User: The target is a cytotoxin from the Terrabacteria group, possibly a single domain of it.

Target sequence: MIVGRTERFKRAAKKLSREDRARLDRALERFAQNPSHPSLGVKRIQATDRIWEGRASDSLRFTFERIEAGIVLRNVGAHDETLKNP

Starting minibinder: MSLKKLEYPSKEEFIEDFAKLLKELEEEGVSKEKLKKLKPGFKKNEETNKPYVAVEVGGPNTIDFYEPLKSGNPEEVKEILKKILKELASQ

Folding the sequences together gives this model.
Amino acid sequence: MIVGRTERFKRAAKKLSREDRARLDRALERFAQNPSHPSLGVKRIQATDRIWEGRASDSLRFTFERIEAGIVLRNVGAHDETLKNP
Amino acid sequence: MSLKKLEYPSKEEFIEDFAKLLKELEEEGVSKEKLKKLKPGFKKNEETNKPYVAVEVGGPNTIDFYEPLKSGNPEEVKEILKKILKELASQ
């Protein structure tokens, strides 16, 4: 699975604590092995055609688009912020 | 799973393949107007000093690409790049 990272995602990830960064990394590892893993809660964001959301923890979300070869990561952060700015 | 930058053998090959693949995709019917927004990004893995796949998508927006560290029989990076460009041009 190929993973793209946008500049916005990279900036958002830099703001995360070390602990949240580790949660994100573990979530992306689970996603790569099983995109349907129950803990990830992957769903398409209703207001969009192409943007999906996954859970890195109860409070931490990431957003992405699907591509044939994998995903392109768009944003990461608190649940409300990533839904307002997917 | 750990990720690593999707490295290319050389900057010159990346530039040449990028241009050739845009031509191939246009000949296959992908919109020329969308393809012309895609530019190669000039980024280097500081640990290996090799270029890696990065694509500028209209203006200052760049997407960096990564692959799993565990690769059994990896697809050639040029074929991966073609898939990336085709998908980016579809949106």

All structures and binding outcomes here are computed estimates, and none has been measured.

The first mutant is F65A. F65, on the binder's second strand, rests against target I2, G4 and V72. Explain what this does to binding.

Reply: It is predicted to impair binding severely, leaving no reliable bound structure. Alanine probably cannot cover the hydrophobic patch that the aromatic ring fills. The starting design remains the reference.

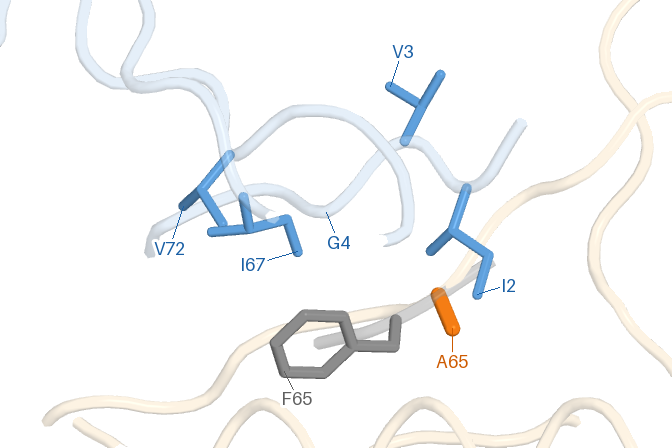
F65A near target I2, G4 and V72, with the old side chain gray, the new one orange and target residues blue. Throughout, dashed lines are the polar contacts of just the one model drawn; the text counts only contacts that most of the models share.

User: Binder I84, in the third helix, only grazes target I2. Does I84N impair binding?

Reply: Yes, predicted binding falls sharply, and the model cannot place the binder with confidence. So light a contact hardly explains that. Isoleucine may support the binder's own hydrophobic packing, which polar asparagine would disturb.

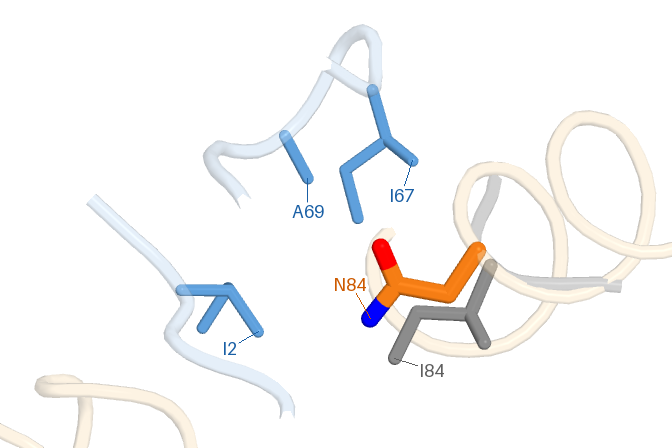
I84N overlaid on the reference pose, near target I2, I67 and A69.

User: Binder I63, on the second strand, lies against target G4 and V72. Rank I63D against the reference.

Reply: The reference is predicted to bind far more strongly, and the mutant finds no convincing pose. Burying a carboxylate against this nonpolar surface is probably costly.

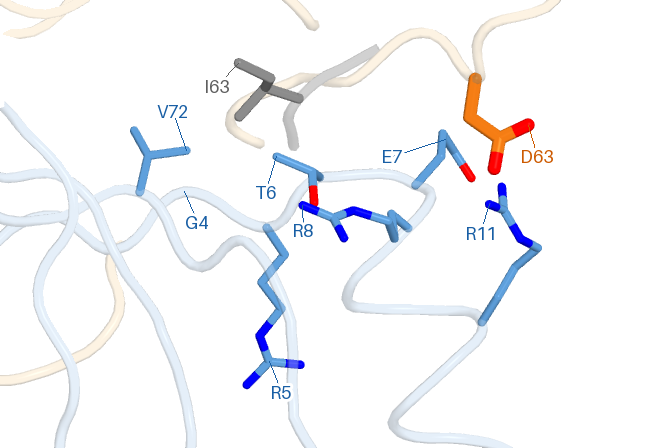
I63D overlaid on the reference pose, near target G4, T6 and V72.

User: Binder M1 touches target E29 and A32, with a backbone hydrogen bond to E29, while I63 covers G4 and V72. Is M1R+I63Q a gain or a loss?

Reply: A large predicted loss, with no dependable complex. Both substitutions replace hydrophobic side chains with polar ones. Glutamine may share aspartate's difficulty at 63, but the two effects cannot be separated.

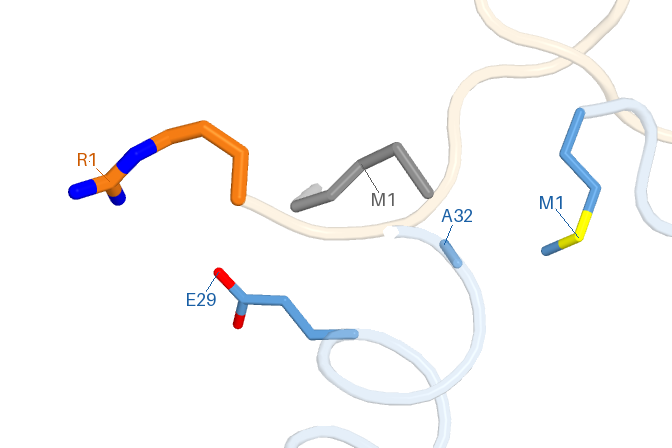
M1R overlaid on the reference pose, near target M1, E29 and A32.

User: Binder E87, in the third helix, forms a salt bridge with target R50 and touches I67. It also hydrogen-bonds to the backbone of target E68, close to that residue's negative charge. Is E87S likely to make the binder stickier?

Reply: Yes, it is predicted to be stickier and becomes the reference. Serine keeps only the I67 contact. Relief from repulsion by target E68 may outweigh the lost salt bridge and hydrogen bond.

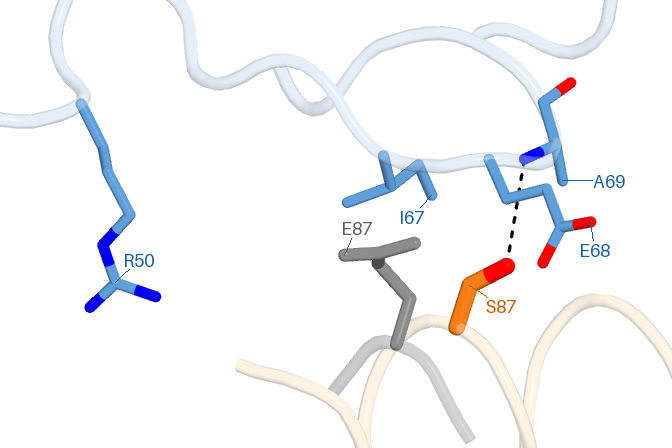
E87S near target R50, I67 and E68.

User: Binder I63 now contacts target G4, R5, T6 and V72, and S87 touches I67. Explain what I63M+S87M does.

Reply: It greatly weakens predicted binding. M87 still meets target I67, but M63 keeps only T6 and V72, and binder T62 loses its backbone hydrogen bond with target E7. Branched isoleucine may seat the strand better than flexible methionine, though M87 could also contribute.

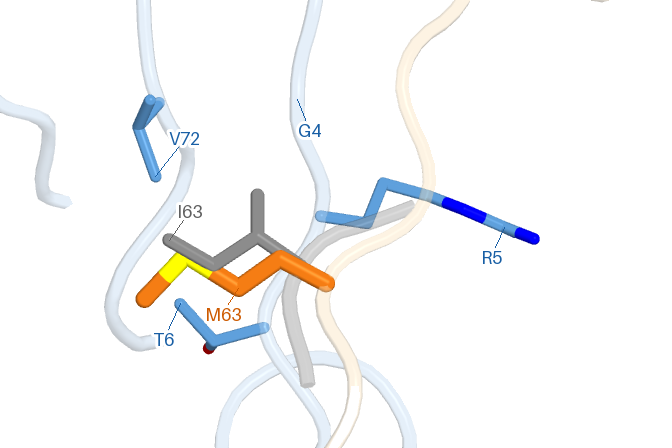
I63M near target G4, R5, T6 and V72.

User: Binder K43, in a loop, forms a salt bridge with target E7 while sitting near the positive K10. Does K43D impair binding?

Reply: Yes, predicted binding is impaired. Aspartate puts a negative charge beside target E7, probably turning an attraction into a repulsion.

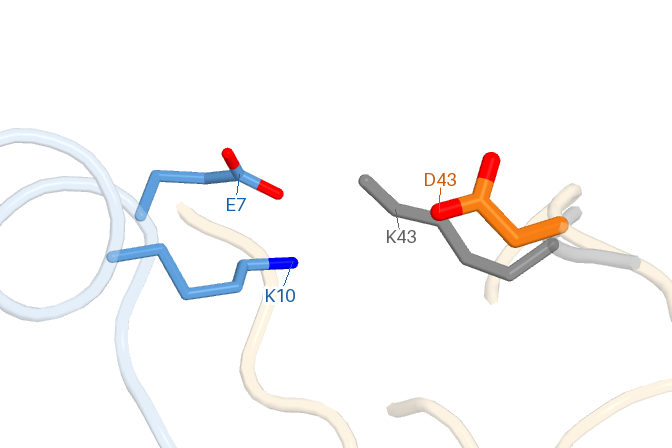
K43D near target E7 and K10.

User: K43Y replaces that same partner of target E7 with an aromatic ring. Rank it against the reference.

Reply: The reference is predicted to bind more strongly. Tyrosine makes no lasting target contact. Binder D64 gains a salt bridge with target R5, but T62 loses its backbone bond with E7. The missing lysine charge is a likely cause.

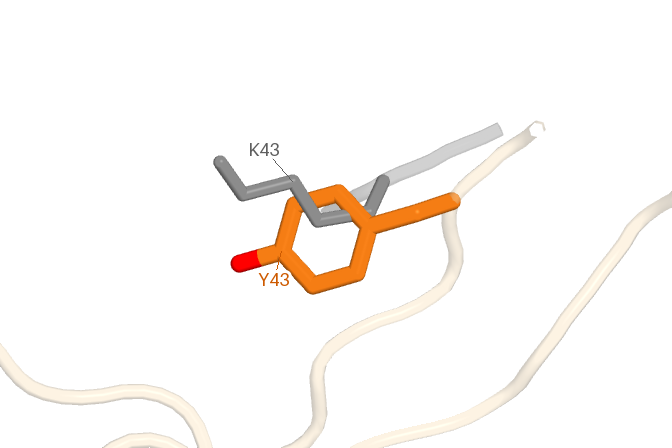
K43Y with the old binder overlaid on the new pose and no target residue close enough to draw.

User: Q91, the binder's last residue, hydrogen-bonds to target E65. Is Q91E a gain or a loss?

Reply: Seemingly neither: the prediction is a wash, so Q91 stays. Glutamate gives up the E65 bond and settles against target R50 in a salt bridge, perhaps an even trade.

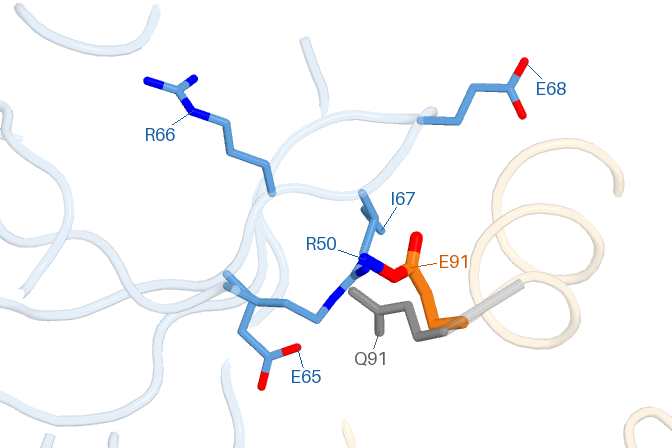
Q91E near target R50 and E65.

User: Binder D64 pairs its backbone with target R5 and forms a salt bridge with K10, close to the negative E7. Is D64E likely to be stickier?

Reply: No, predicted binding is about unchanged, and D64 is retained. Glutamate preserves both bonds and leans on K10, while binder T62 loses its backbone bond with E7. Either acid appears to serve here.

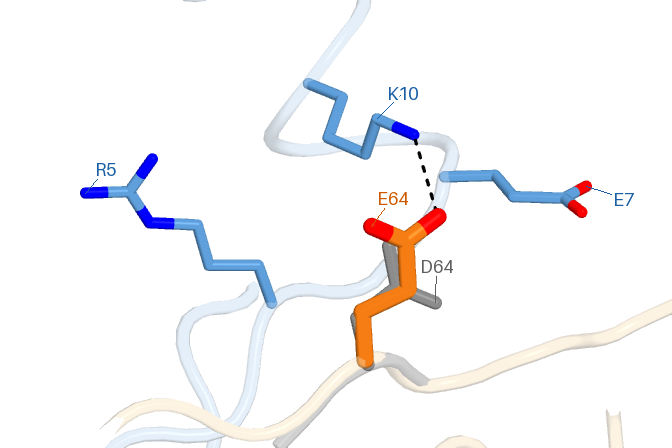
D64E near target R5, E7 and K10.

User: Explain what K43N does, with a neutral amide replacing the lysine that pairs with target E7.

Reply: It weakens predicted binding. Asparagine holds no steady contact with the target. Acidic, aromatic and neutral polar replacements all fall short, which suggests that the positive charge reaching E7 is what matters.

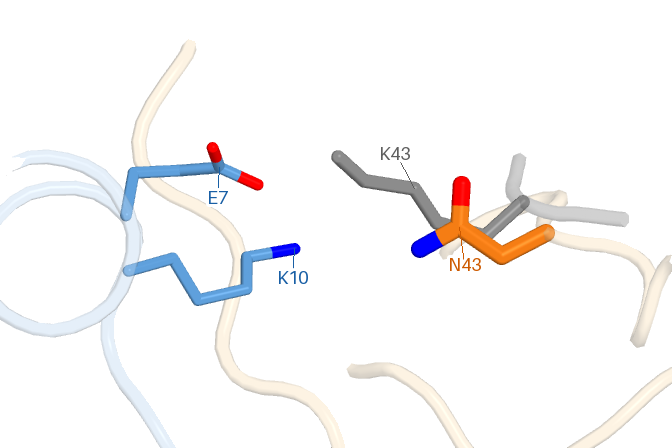
K43N near target E7 and K10.

User: Binder P68, on the second strand, rests on target M1. Does P68E impair binding?

Reply: No, it improves predicted binding and joins E87S in the reference. Glutamate still touches target M1 and now hydrogen-bonds to its backbone, including a backbone-to-backbone bond. Proline lacks an amide hydrogen, so replacing it plausibly extends the strand pairing. Elsewhere, binder K83 meets target E68, and binder S90 and Q91 engage R50.

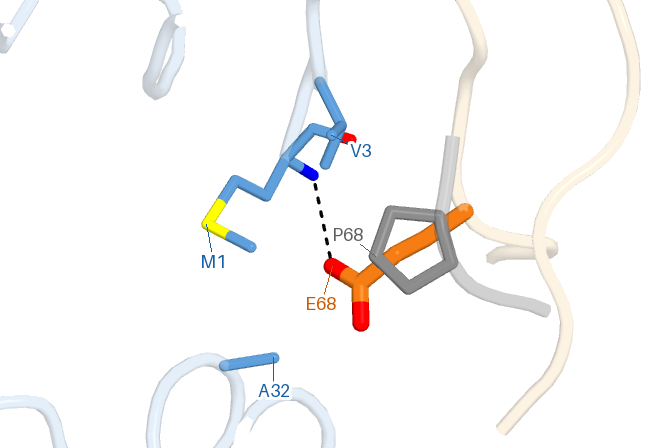
P68E near target M1, V3 and A32.

User: Binder A19, in the first helix, has no steady target contact, and loop residue T62 shares a backbone hydrogen bond with target E7. Rank A19K+T62D against the reference.

Reply: The mutant appears stronger in the predictions, and both substitutions carry forward. K19 makes no lasting contact, and D62 keeps the bond with E7. Binder P60 adds its own backbone bond with E7, while binder M1 gains contact with target V3 and A32. The loop may sit better, but neither substitution can be credited alone.

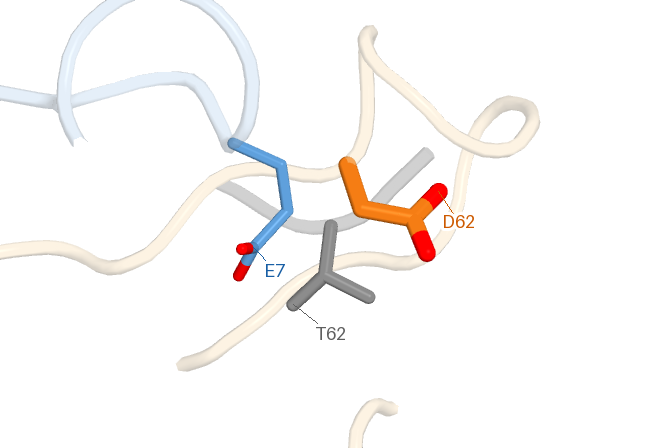
T62D near target E7.

User: Binder N61, in that loop, brushes target T6 and R8. Binder E67, on the second strand, brushes target M1 and I2. Is N61T+E67Y a gain or a loss?

Reply: A large predicted loss. Y67 lies against target M1 and I2, and binder D64 and Y66 gain polar bonds to R5. However, T61 makes no steady contact, P60 loses its bond with E7, and binder M1 leaves target M1 and V3. The new contacts apparently do not compensate, and either substitution could be responsible.

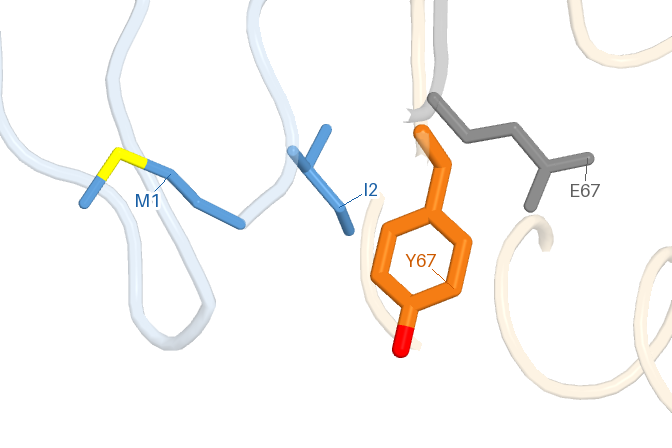
E67Y near target M1 and I2.

User: Binder D64 pairs with the backbone of target R5 and bridges to K10. Binder Y66 pairs with the backbone of V3 and rests on R5. Is D64K+Y66I likely to be stickier?

Reply: No, it is predicted to be far less sticky, with no trustworthy pose. Lysine would face the positive R5 and K10, and isoleucine removes the ring lying on R5. Either or both could account for the drop.

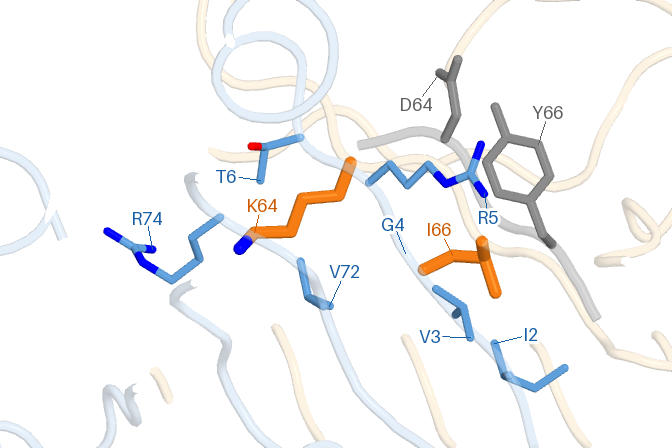
D64K+Y66I overlaid on the reference pose, near target V3, G4 and R5.

User: Binder P60 makes backbone hydrogen bonds with target E7 and R8 and nestles against R8. Explain what P60H does.

Reply: It severely impairs predicted binding. Histidine keeps no stable contact, and binder M1 loses target M1, V3 and A32, although I84 moves against I2. Proline's rigidity probably holds the loop in shape for those backbone bonds.

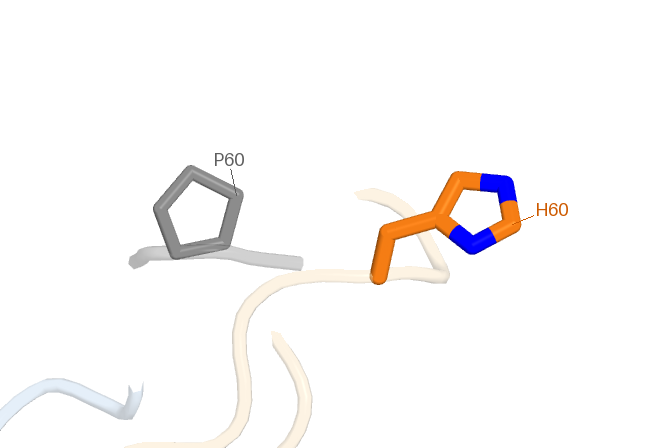
P60H with the old binder overlaid on the new pose and no target residue near enough to show.

User: Binder E68 touches target M1 and bonds to its backbone. Binder Q91 contacts target R50 and hydrogen-bonds to E65. Does E68A+Q91T impair binding?

Reply: Yes, heavily in the predictions, with no credible bound arrangement. Alanine still has an amide hydrogen, so the glutamate side chain may matter too. Shorter threonine might also fail to reach R50 and E65, leaving the cause unresolved.

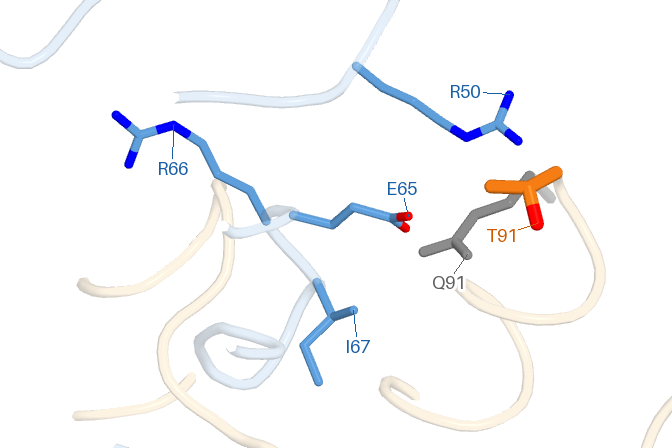
Q91T overlaid on the reference pose, near target R50 and E65.

User: N61A changes only the binder asparagine that skims target T6 and R8. Rank it against the reference.

Reply: The reference is predicted to bind much more strongly. Alanine has no steady contact and the pose shifts, with binder M1 losing target M1 and V3 while I84 meets I2. Asparagine's faint contacts do not explain this. It may shape the loop in a way that alanine, and perhaps threonine, cannot.

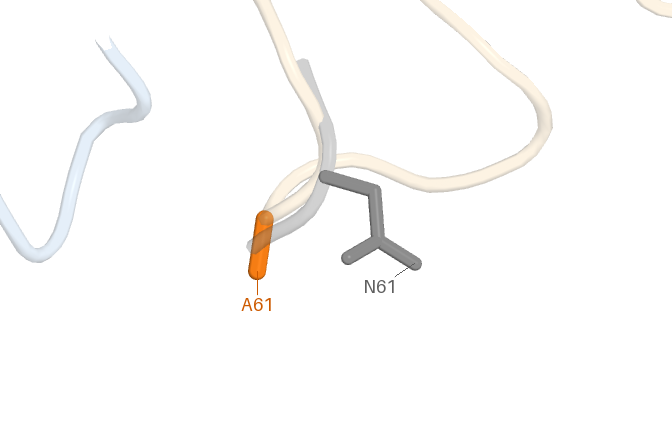
N61A with the old binder overlaid on the new pose and no target residue within drawing range.

User: Binder E67 lightly touches target M1 and I2. Is E67S a gain or a loss?

Reply: A large loss, by the predictions. Serine touches the same residues just as lightly. Binder D64 and Y66 gain bonds to target R5 and I84 meets I2, but binder M1 loses target M1, V3 and A32. The tyrosine-containing mutant rearranges similarly, so glutamate may help position the binder's N-terminus. Its direct contacts offer no explanation.

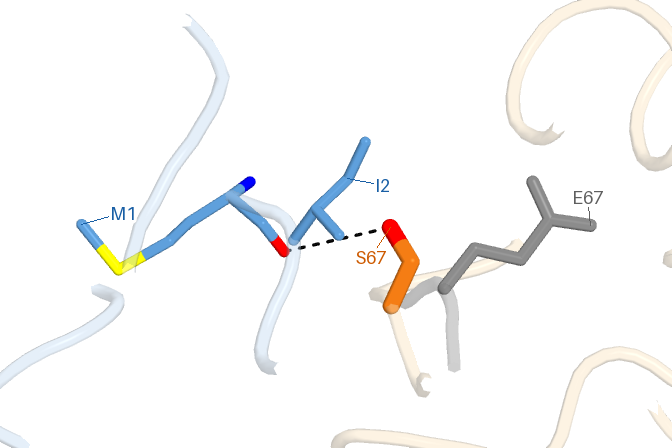
E67S near target M1 and I2.

User: Which design is best overall, and what does this target want from a binder?

Reply: The best design carries A19K+T62D+P68E+E87S. It is predicted to bind far better than the start, with a confidently modelled interface.

Final sequence: MSLKKLEYPSKEEFIEDFKKLLKELEEEGVSKEKLKKLKPGFKKNEETNKPYVAVEVGGPNDIDFYEELKSGNPEEVKEILKKILKSLASQ

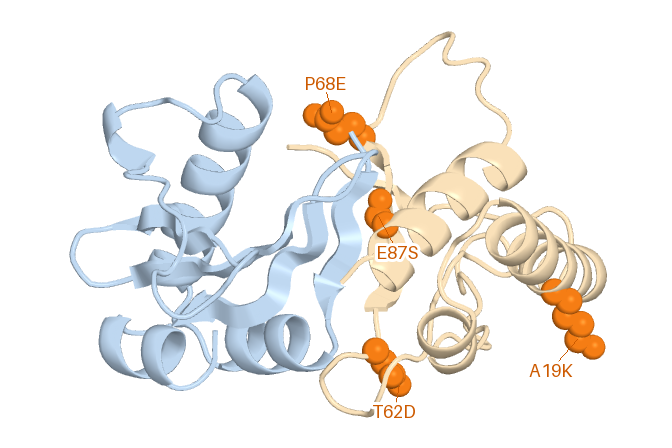
The final complex, with the target pale blue, the binder pale orange and side chains that differ from the start as orange spheres.

The predictions favor a binder strand and its preceding loop that pair with the target's N-terminal backbone, through binder P60, D62, D64, Y66 and E68. They favor hydrophobic I63 and F65 over target G4 and V72, with F65 also covering I2, and glutamate over proline at 68.

Around that core, they favor lysine at binder 43 for target E7, either acid at 64 for K10, and small, neutral serine at 87 near target I67 and E68. Glutamine and glutamate do about equally well at 91.

They argue against shrinking F65, putting an acid at 63, removing the positive charge at 43 or replacing P60. Binder N61, E67 and I84 also look worth keeping despite their slight contacts, possibly because they hold the binding surface in shape.